# Antibody Fv variants against a bacterial toxin

The target was a bacterial toxin: MPAITLRPLAITDLAEIWNYIADDSEQRADGFIDLLDRKINTLARRPNIGRIRDELAEGLRSFPVDRYIIFYRSIQKGIEIVRVLHGARDINTVFNEDY

The starting Fv (numbered sequentially along each chain, with H: for heavy, L: for light and no prefix for the target) was: VH: QVQLVQSGAEVKKPGASVKVSCKGSGYLSFQSAIHWVRQAPGQRLEWIGEIIIGNLETKYNQKFKGRVTLTVDISASTAYMELSSLRSEDTAVYYCARSDVVRSPRRPFDIWGQGTLVTVSS VL: DVVMTQSPLSLPVTPGEPASISCRSSQSLVSSIGRSALNWYLQKPGQSPQLLIYGASKRFSGVPDRFSGSGSGTDFTLKISRVEAEDVGVYYCMQSLEFPYTFGQGTKVEIK

All structures and effects described here came from a prediction model rather than from measurement, and real binding may differ.

## Candidate 1

In silico, mutating I to H at position L:33 improved affinity over the starting design. In CDR-L1, the isoleucine had only grazed target N19, whereas the histidine rested against it. Removing a hydrophobic side chain from beside a polar amide may have mattered as much as the closer fit. This candidate became the reference, the design on which further mutations were made and judged.

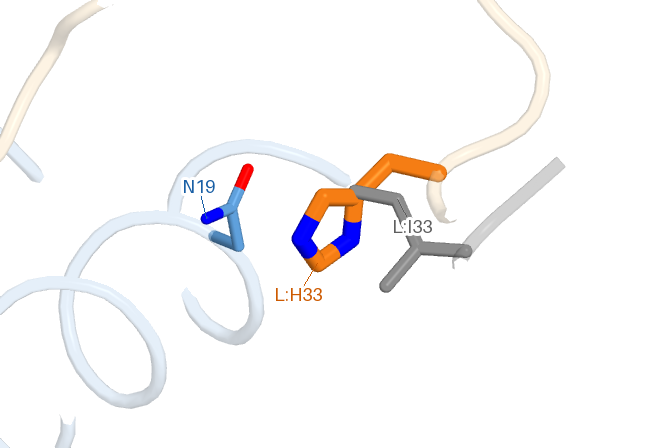
I to H at position L:33 beside target N19, with the old side chain in gray, the new one in orange and the target in blue. Throughout, dashed lines are the polar contacts of just the one model drawn; the discussion ignores those that don't recur across predictions.

## Candidate 2

With G to W at position H:54, the hold on the target was expected to weaken sharply. This CDR-H2 glycine had made a backbone-to-backbone hydrogen bond with L6 in a target strand, and the mutant could not be placed reliably. Such a close main-chain approach probably left no room for an indole ring. The glycine stayed.

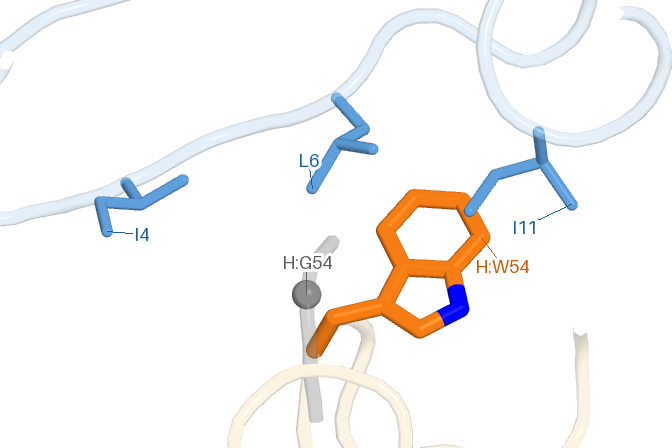
G to W at position H:54, with target I4, L6 and I11.

## Candidate 3

Binding-wise, the candidate with R to N at position H:103 was predicted to be about unchanged. The CDR-H3 arginine had lain against target W18, D30 and I33 and formed salt bridges with D30 and D34. Asparagine gave up the bridges but kept I33 and made a backbone hydrogen bond to W18. The charge therefore seemed dispensable, although new light-chain contacts with target E16 and A22 may have compensated. The reference kept its arginine.

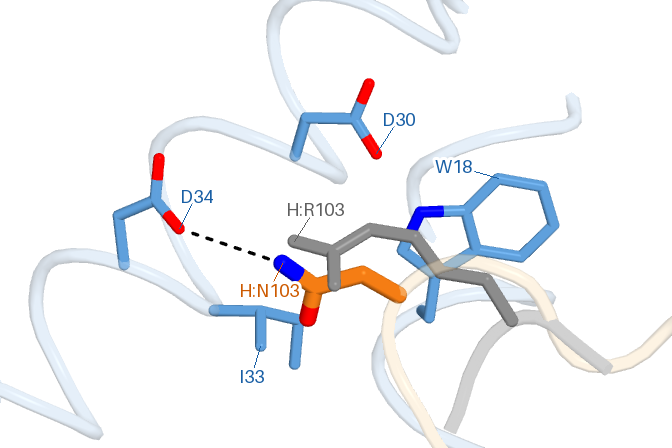
R to N at position H:103, with target W18, D30, I33 and D34.

## Candidate 4

The model suggested that R to Y at position H:106 left affinity higher than before. Both residues leaned on target W18 from CDR-H3, but tyrosine traded a hydrogen bond to N19 for one to E26 and also packed against that glutamate. A ring tipped with a hydroxyl plausibly suited a spot between an aromatic and an acidic residue. L:R35 also gained contacts with target N19 and A22, and the mutation was carried forward.

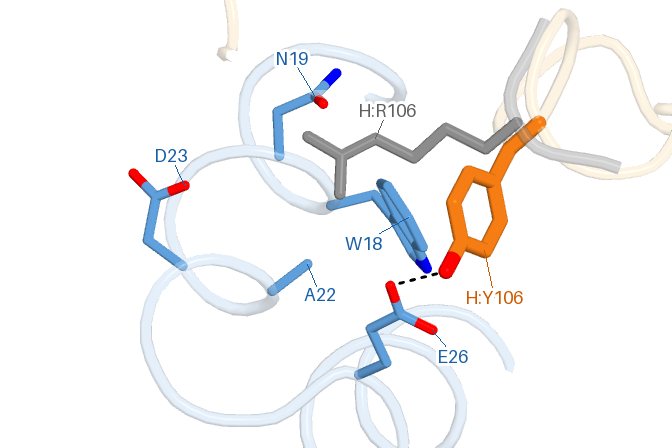
R to Y at position H:106, with target W18, N19, A22, D23 and E26.

## Candidate 5

A candidate combining G to L at position H:54 and V to F at position H:101 was compared with the reference, and its predicted binding was judged far worse. Leucine lost the backbone hydrogen bond to target L6, and H:F30 slipped off I4. In CDR-H3, phenylalanine met target I11 just as valine had. Crowding at H:54 would agree with candidate 2, but the mutations were not separated. Neither was kept.

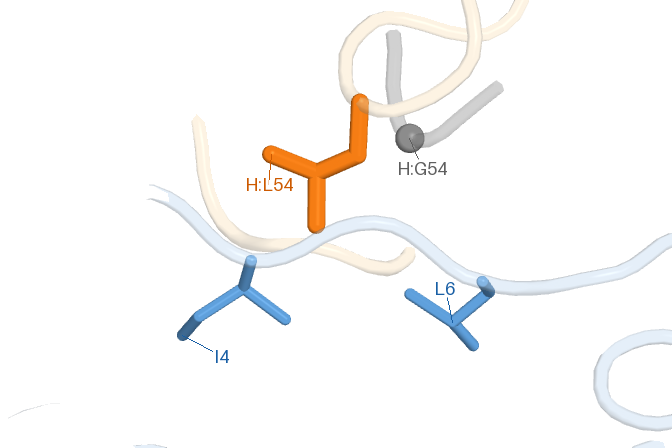
G to L at position H:54, with target I4 and L6.

## Candidate 6

Together, Q to L at position H:31 and E to I at position H:57 likely made a tighter binder, according to the model. The CDR-H1 leucine brushed target L6 and L14, in addition to the I33 and D37 that glutamine had skimmed. Position H:57, in CDR-H2, remained at the edge of target P8. The benefit may have been partly indirect, since H:Y27 gained packing and a hydrogen bond with target D37. Both mutations entered the reference.

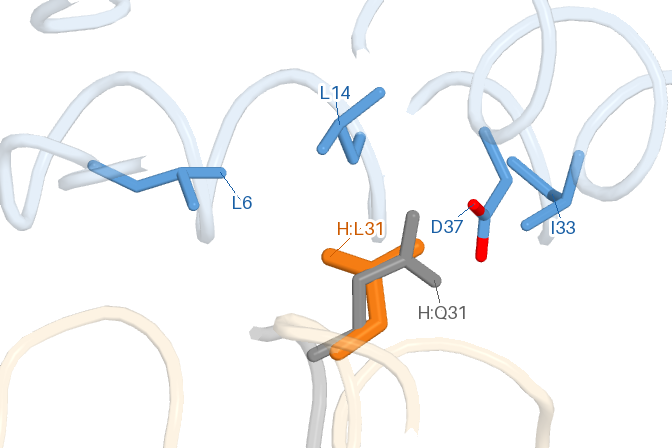
Q to L at position H:31, with target L6, L14, I33 and D37.

## Candidate 7

In silico, I to L at position H:57 gave affinity on par with the reference. Either isomer made only glancing contact with target P8, so the branching of the side chain probably mattered little. Several contacts shifted elsewhere without a net effect, and isoleucine was retained.

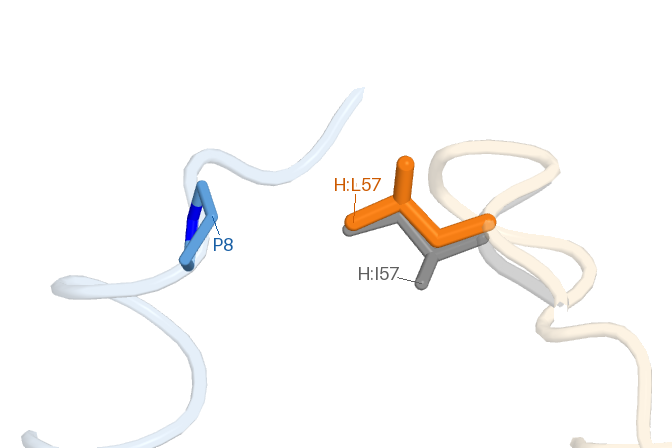
I to L at position H:57, with target P8.

## Candidate 8

When I to E at position H:57 restored the starting residue, binding was expected to persist about unchanged. Glutamate hardly reached target P8 either. This position seemed indifferent to charge, which pointed to the H:31 mutation as the source of the gain in candidate 6. The reference stayed as it was.

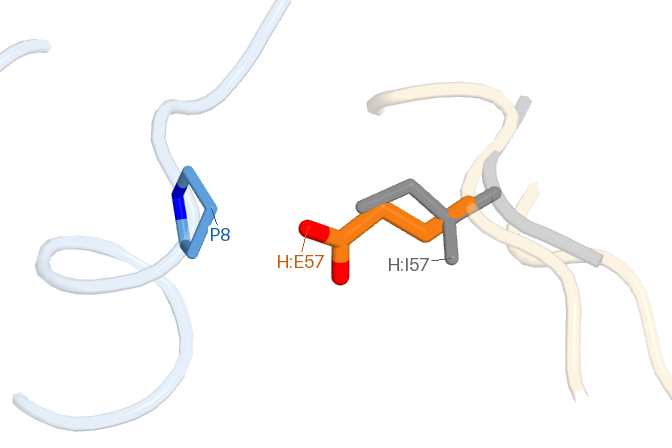
I to E at position H:57, with target P8.

## Candidate 9

The candidate with I to M at position H:34 and R to F at position H:103 was predicted to be impaired in binding. Neither residue at H:34, in CDR-H1, held a steady contact with the target. The phenylalanine lay against target W18 and D30 but lost the I33 contact and the D34 salt bridge. That made H:103 the likelier cause, though an effect of methionine within the Fv could not be excluded. Both were dropped.

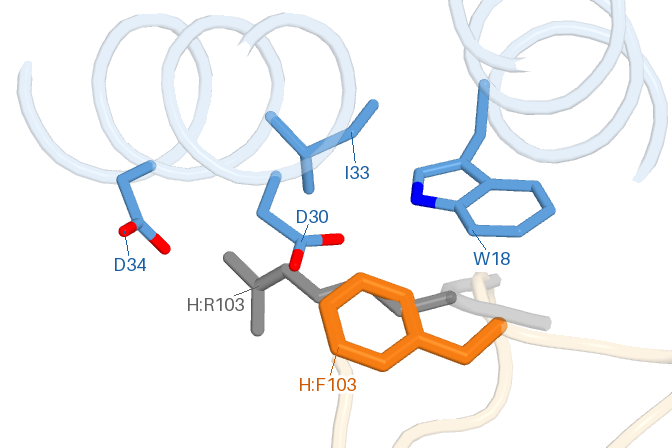
R to F at position H:103, with target W18, D30, I33 and D34.

## Candidate 10

The model suggested that V to I at position H:102 left affinity roughly where it was. The larger CDR-H3 side chain kept target L14 and I33 and also reached A15 and W18. Meanwhile, H:R107 gained salt bridges while H:R103 and L:R35 lost theirs to target D34 and E26, respectively, so gains and losses may have cancelled. Valine remained.

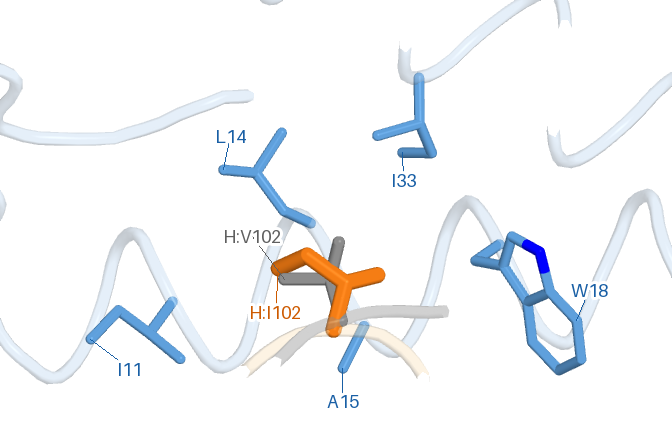
V to I at position H:102, with target I11, L14, A15, W18 and I33.

## Candidate 11

Set against the reference, the pairing of N to Y at position H:55 and R to H at position L:35 was judged far worse in computed binding. The CDR-H2 tyrosine picked up packing with target R7, P8 and I11. However, the CDR-L1 arginine had touched target W18, hydrogen-bonded to N19 and formed salt bridges with D23 and E26, while the shorter, mostly neutral histidine merely skimmed N19. Losing that network was a plausible cause, although neither mutation was tried alone. The pair was discarded.

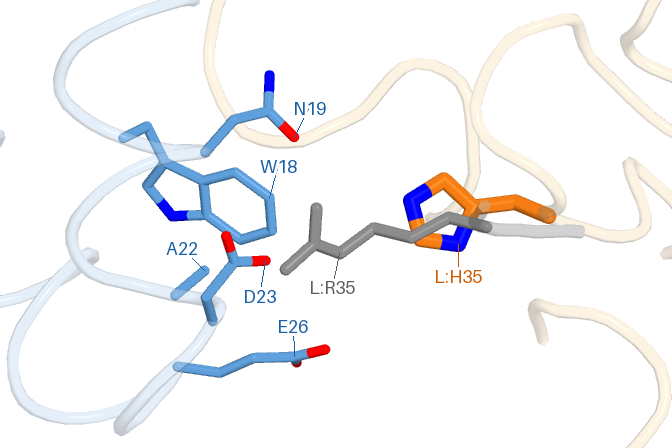
R to H at position L:35, with target W18, N19, A22, D23 and E26.

## Candidate 12

By prediction, F to W at position H:30 with R to K at position L:35 likely made a looser binder. In CDR-H1, tryptophan kept the contacts with target I4, L6, D37 and I40 and added a hydrogen bond to D37. Its neighbours H:Y27 and H:S29 lost hydrogen bonds to target N41 and D37, respectively, perhaps displaced by the larger ring. Lysine held target N19 and D23 but let go of W18 and E26. Either mutation could have been responsible, and neither was adopted.

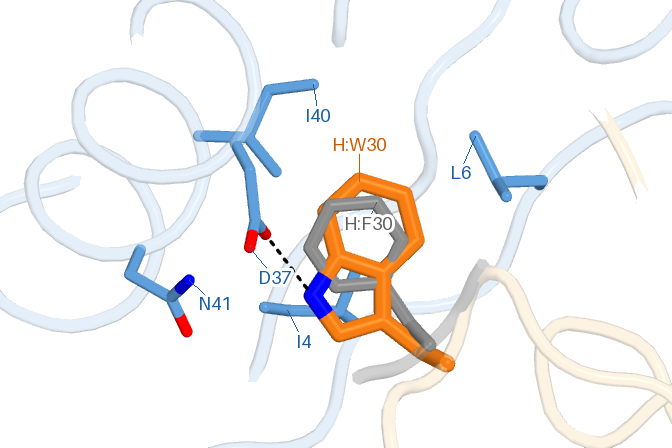
F to W at position H:30, with target I4, L6, D37, I40 and N41.

## Candidate 13

In silico, combining S to G at position H:104 with H to G at position L:33 raised affinity above that of the reference. The CDR-H3 glycine only grazed target W18, and the CDR-L1 glycine gave up the N19 contact, while H:L31 settled against target L14. These contacts did not readily explain the gain. Glycine may have let one or both loops adopt a more comfortable shape. Both mutations were carried forward, replacing the histidine from candidate 1.

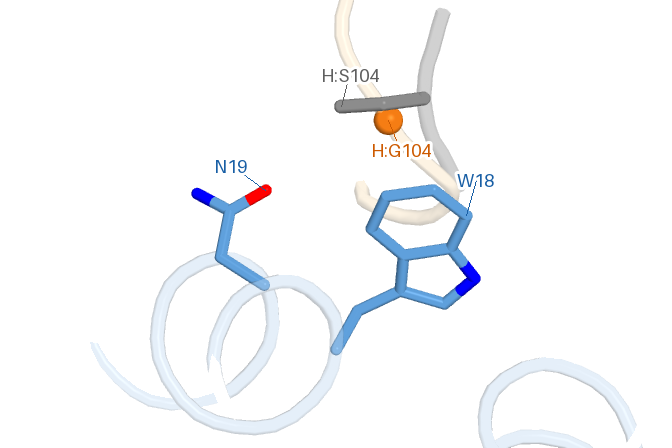
S to G at position H:104, with target W18 and N19.

## Candidate 14

With L to F at position H:31 and R to Y at position H:103, binding was expected to weaken greatly. The leucine had touched target L14, and the arginine had engaged W18, I33 and D34. The model found no dependable arrangement for the mutant, so there were no new contacts to interpret, and crowding by the rings was only a guess. The reference stood.

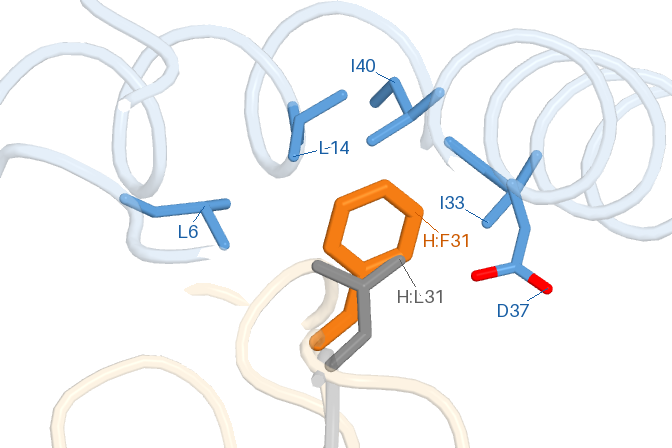
L to F at position H:31, with target L6, L14, I33, D37 and I40.

## Candidate 15

Binding-wise, R to Y at position H:103 alone left the candidate severely impaired in the model. Tyrosine kept target W18 but lost I33 and D34, and H:Y27, H:L31 and H:V102 each lost packing. Since asparagine had been tolerated here, a poorly fitting ring seemed a better explanation than the missing charge. This mutation could also have accounted for candidate 14 by itself, leaving the effect of H:F31 unknown. It was not kept.

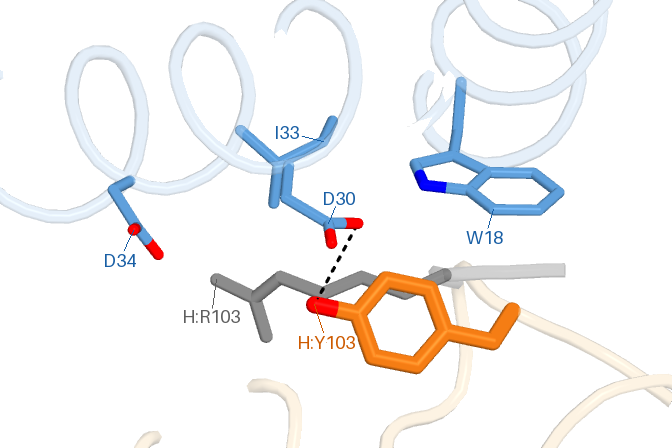
R to Y at position H:103, with target W18, D30, I33 and D34.

## Candidate 16

The model suggested that L to S at position H:31 left affinity much as before. Serine lost the contact with target L14 and made no steady replacement, while H:P105 gained packing against W18. The leucine contact thus appeared optional, and the earlier gain may have owed more to removing glutamine than to adding hydrophobic surface. Leucine stayed in the reference.

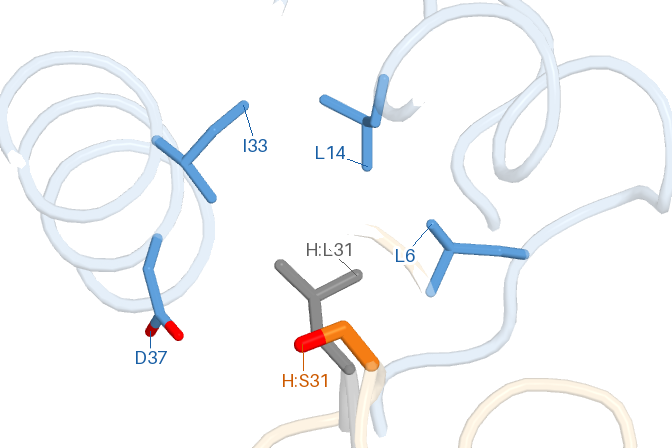
L to S at position H:31, with target L6, L14, I33 and D37.

## Candidate 17

A candidate carrying F to I at position H:30 and R to F at position H:103 was weighed against the reference, and its modelled binding was judged far worse. The original residues had covered target I4, L6, D37 and I40 on one side and W18, I33 and D34 on the other. No trustworthy complex emerged for the mutant. The drop exceeded that of candidate 9, which also carried H:F103, hinting that losing the H:30 ring added to the damage. Both were set aside.

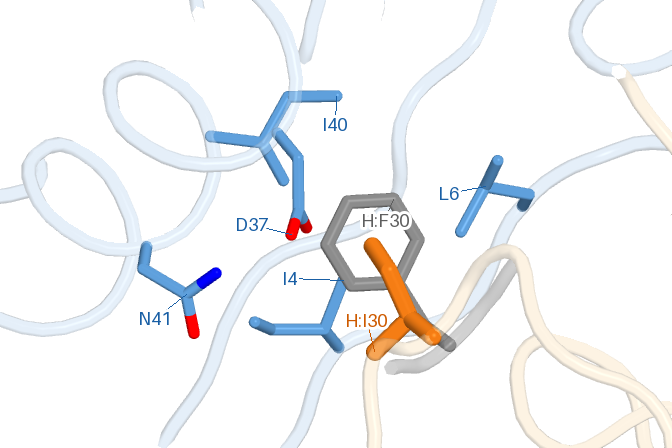
F to I at position H:30, with target I4, L6, D37, I40 and N41.

## Candidate 18

In the model, F to R at position H:30 with P to R at position H:105 likely made a much looser binder. H:R30 still reached target I4 and L6, and it formed a salt bridge with D37 and a hydrogen bond with N41. However, it lost I40, and H:Y27 lost its hold on D37 and N41, so the new polar contacts apparently just replaced existing ones. In CDR-H3, H:R105 found no steady partner where proline had skimmed target W18, and removing proline may have loosened the loop. Neither mutation was isolated or kept.

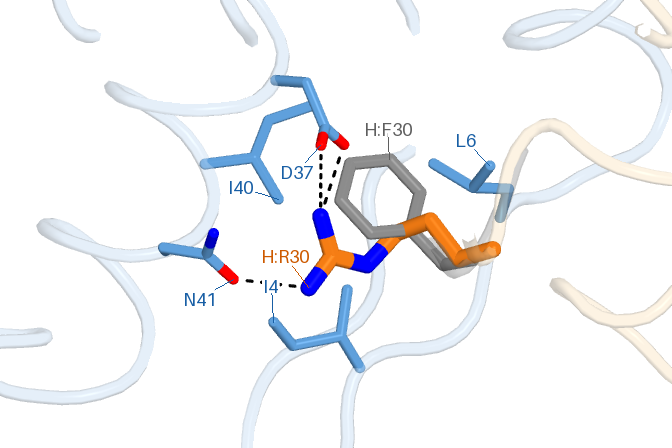
F to R at position H:30, with target I4, L6, D37, I40 and N41.

## The final design and what the predictions favored

Candidate 13 was the best overall, with predicted binding far better than at the start. It carried Q to L at position H:31, E to I at position H:57, S to G at position H:104, R to Y at position H:106 and, by way of histidine, I to G at position L:33.

Its sequence was: VH: QVQLVQSGAEVKKPGASVKVSCKGSGYLSFLSAIHWVRQAPGQRLEWIGEIIIGNLITKYNQKFKGRVTLTVDISASTAYMELSSLRSEDTAVYYCARSDVVRGPYRPFDIWGQGTLVTVSS VL: DVVMTQSPLSLPVTPGEPASISCRSSQSLVSSGGRSALNWYLQKPGQSPQLLIYGASKRFSGVPDRFSGSGSGTDFTLKISRVEAEDVGVYYCMQSLEFPYTFGQGTKVEIK

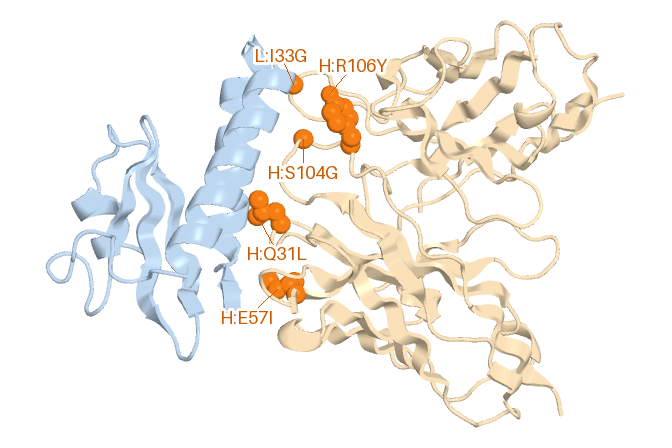
The whole final complex, with the target in pale blue, the binder in pale orange and the side chains that differ from the start as orange spheres.

On the hydrophobic part of the site, the predictions favored phenylalanine at H:30 against target I4, L6 and I40, with H:Y27 and H:S29 hydrogen-bonding to nearby D37. They favored glycine at H:54, whose backbone paired with target L6, and a branched aliphatic residue, V or I, at H:102 against L14 and I33.

Around target W18 and its acidic neighbours, they favored tyrosine at H:106 and arginine at L:35, both of which joined L:K58 in engaging target E26. Position H:103 did best with a non-aromatic side chain that kept contact with target I33, either R or N. The glycines at H:104 and L:33 were favored as a pair, H:31 accepted L or S, and H:57 tolerated every residue tried.

The predictions argued against bulk at H:54 and aromatic rings at H:103. They also discouraged replacing H:F30 or L:R35, though that evidence came only from paired mutations. Extra contacts at a mutated position did not guarantee better predicted binding, particularly when other residues lost theirs.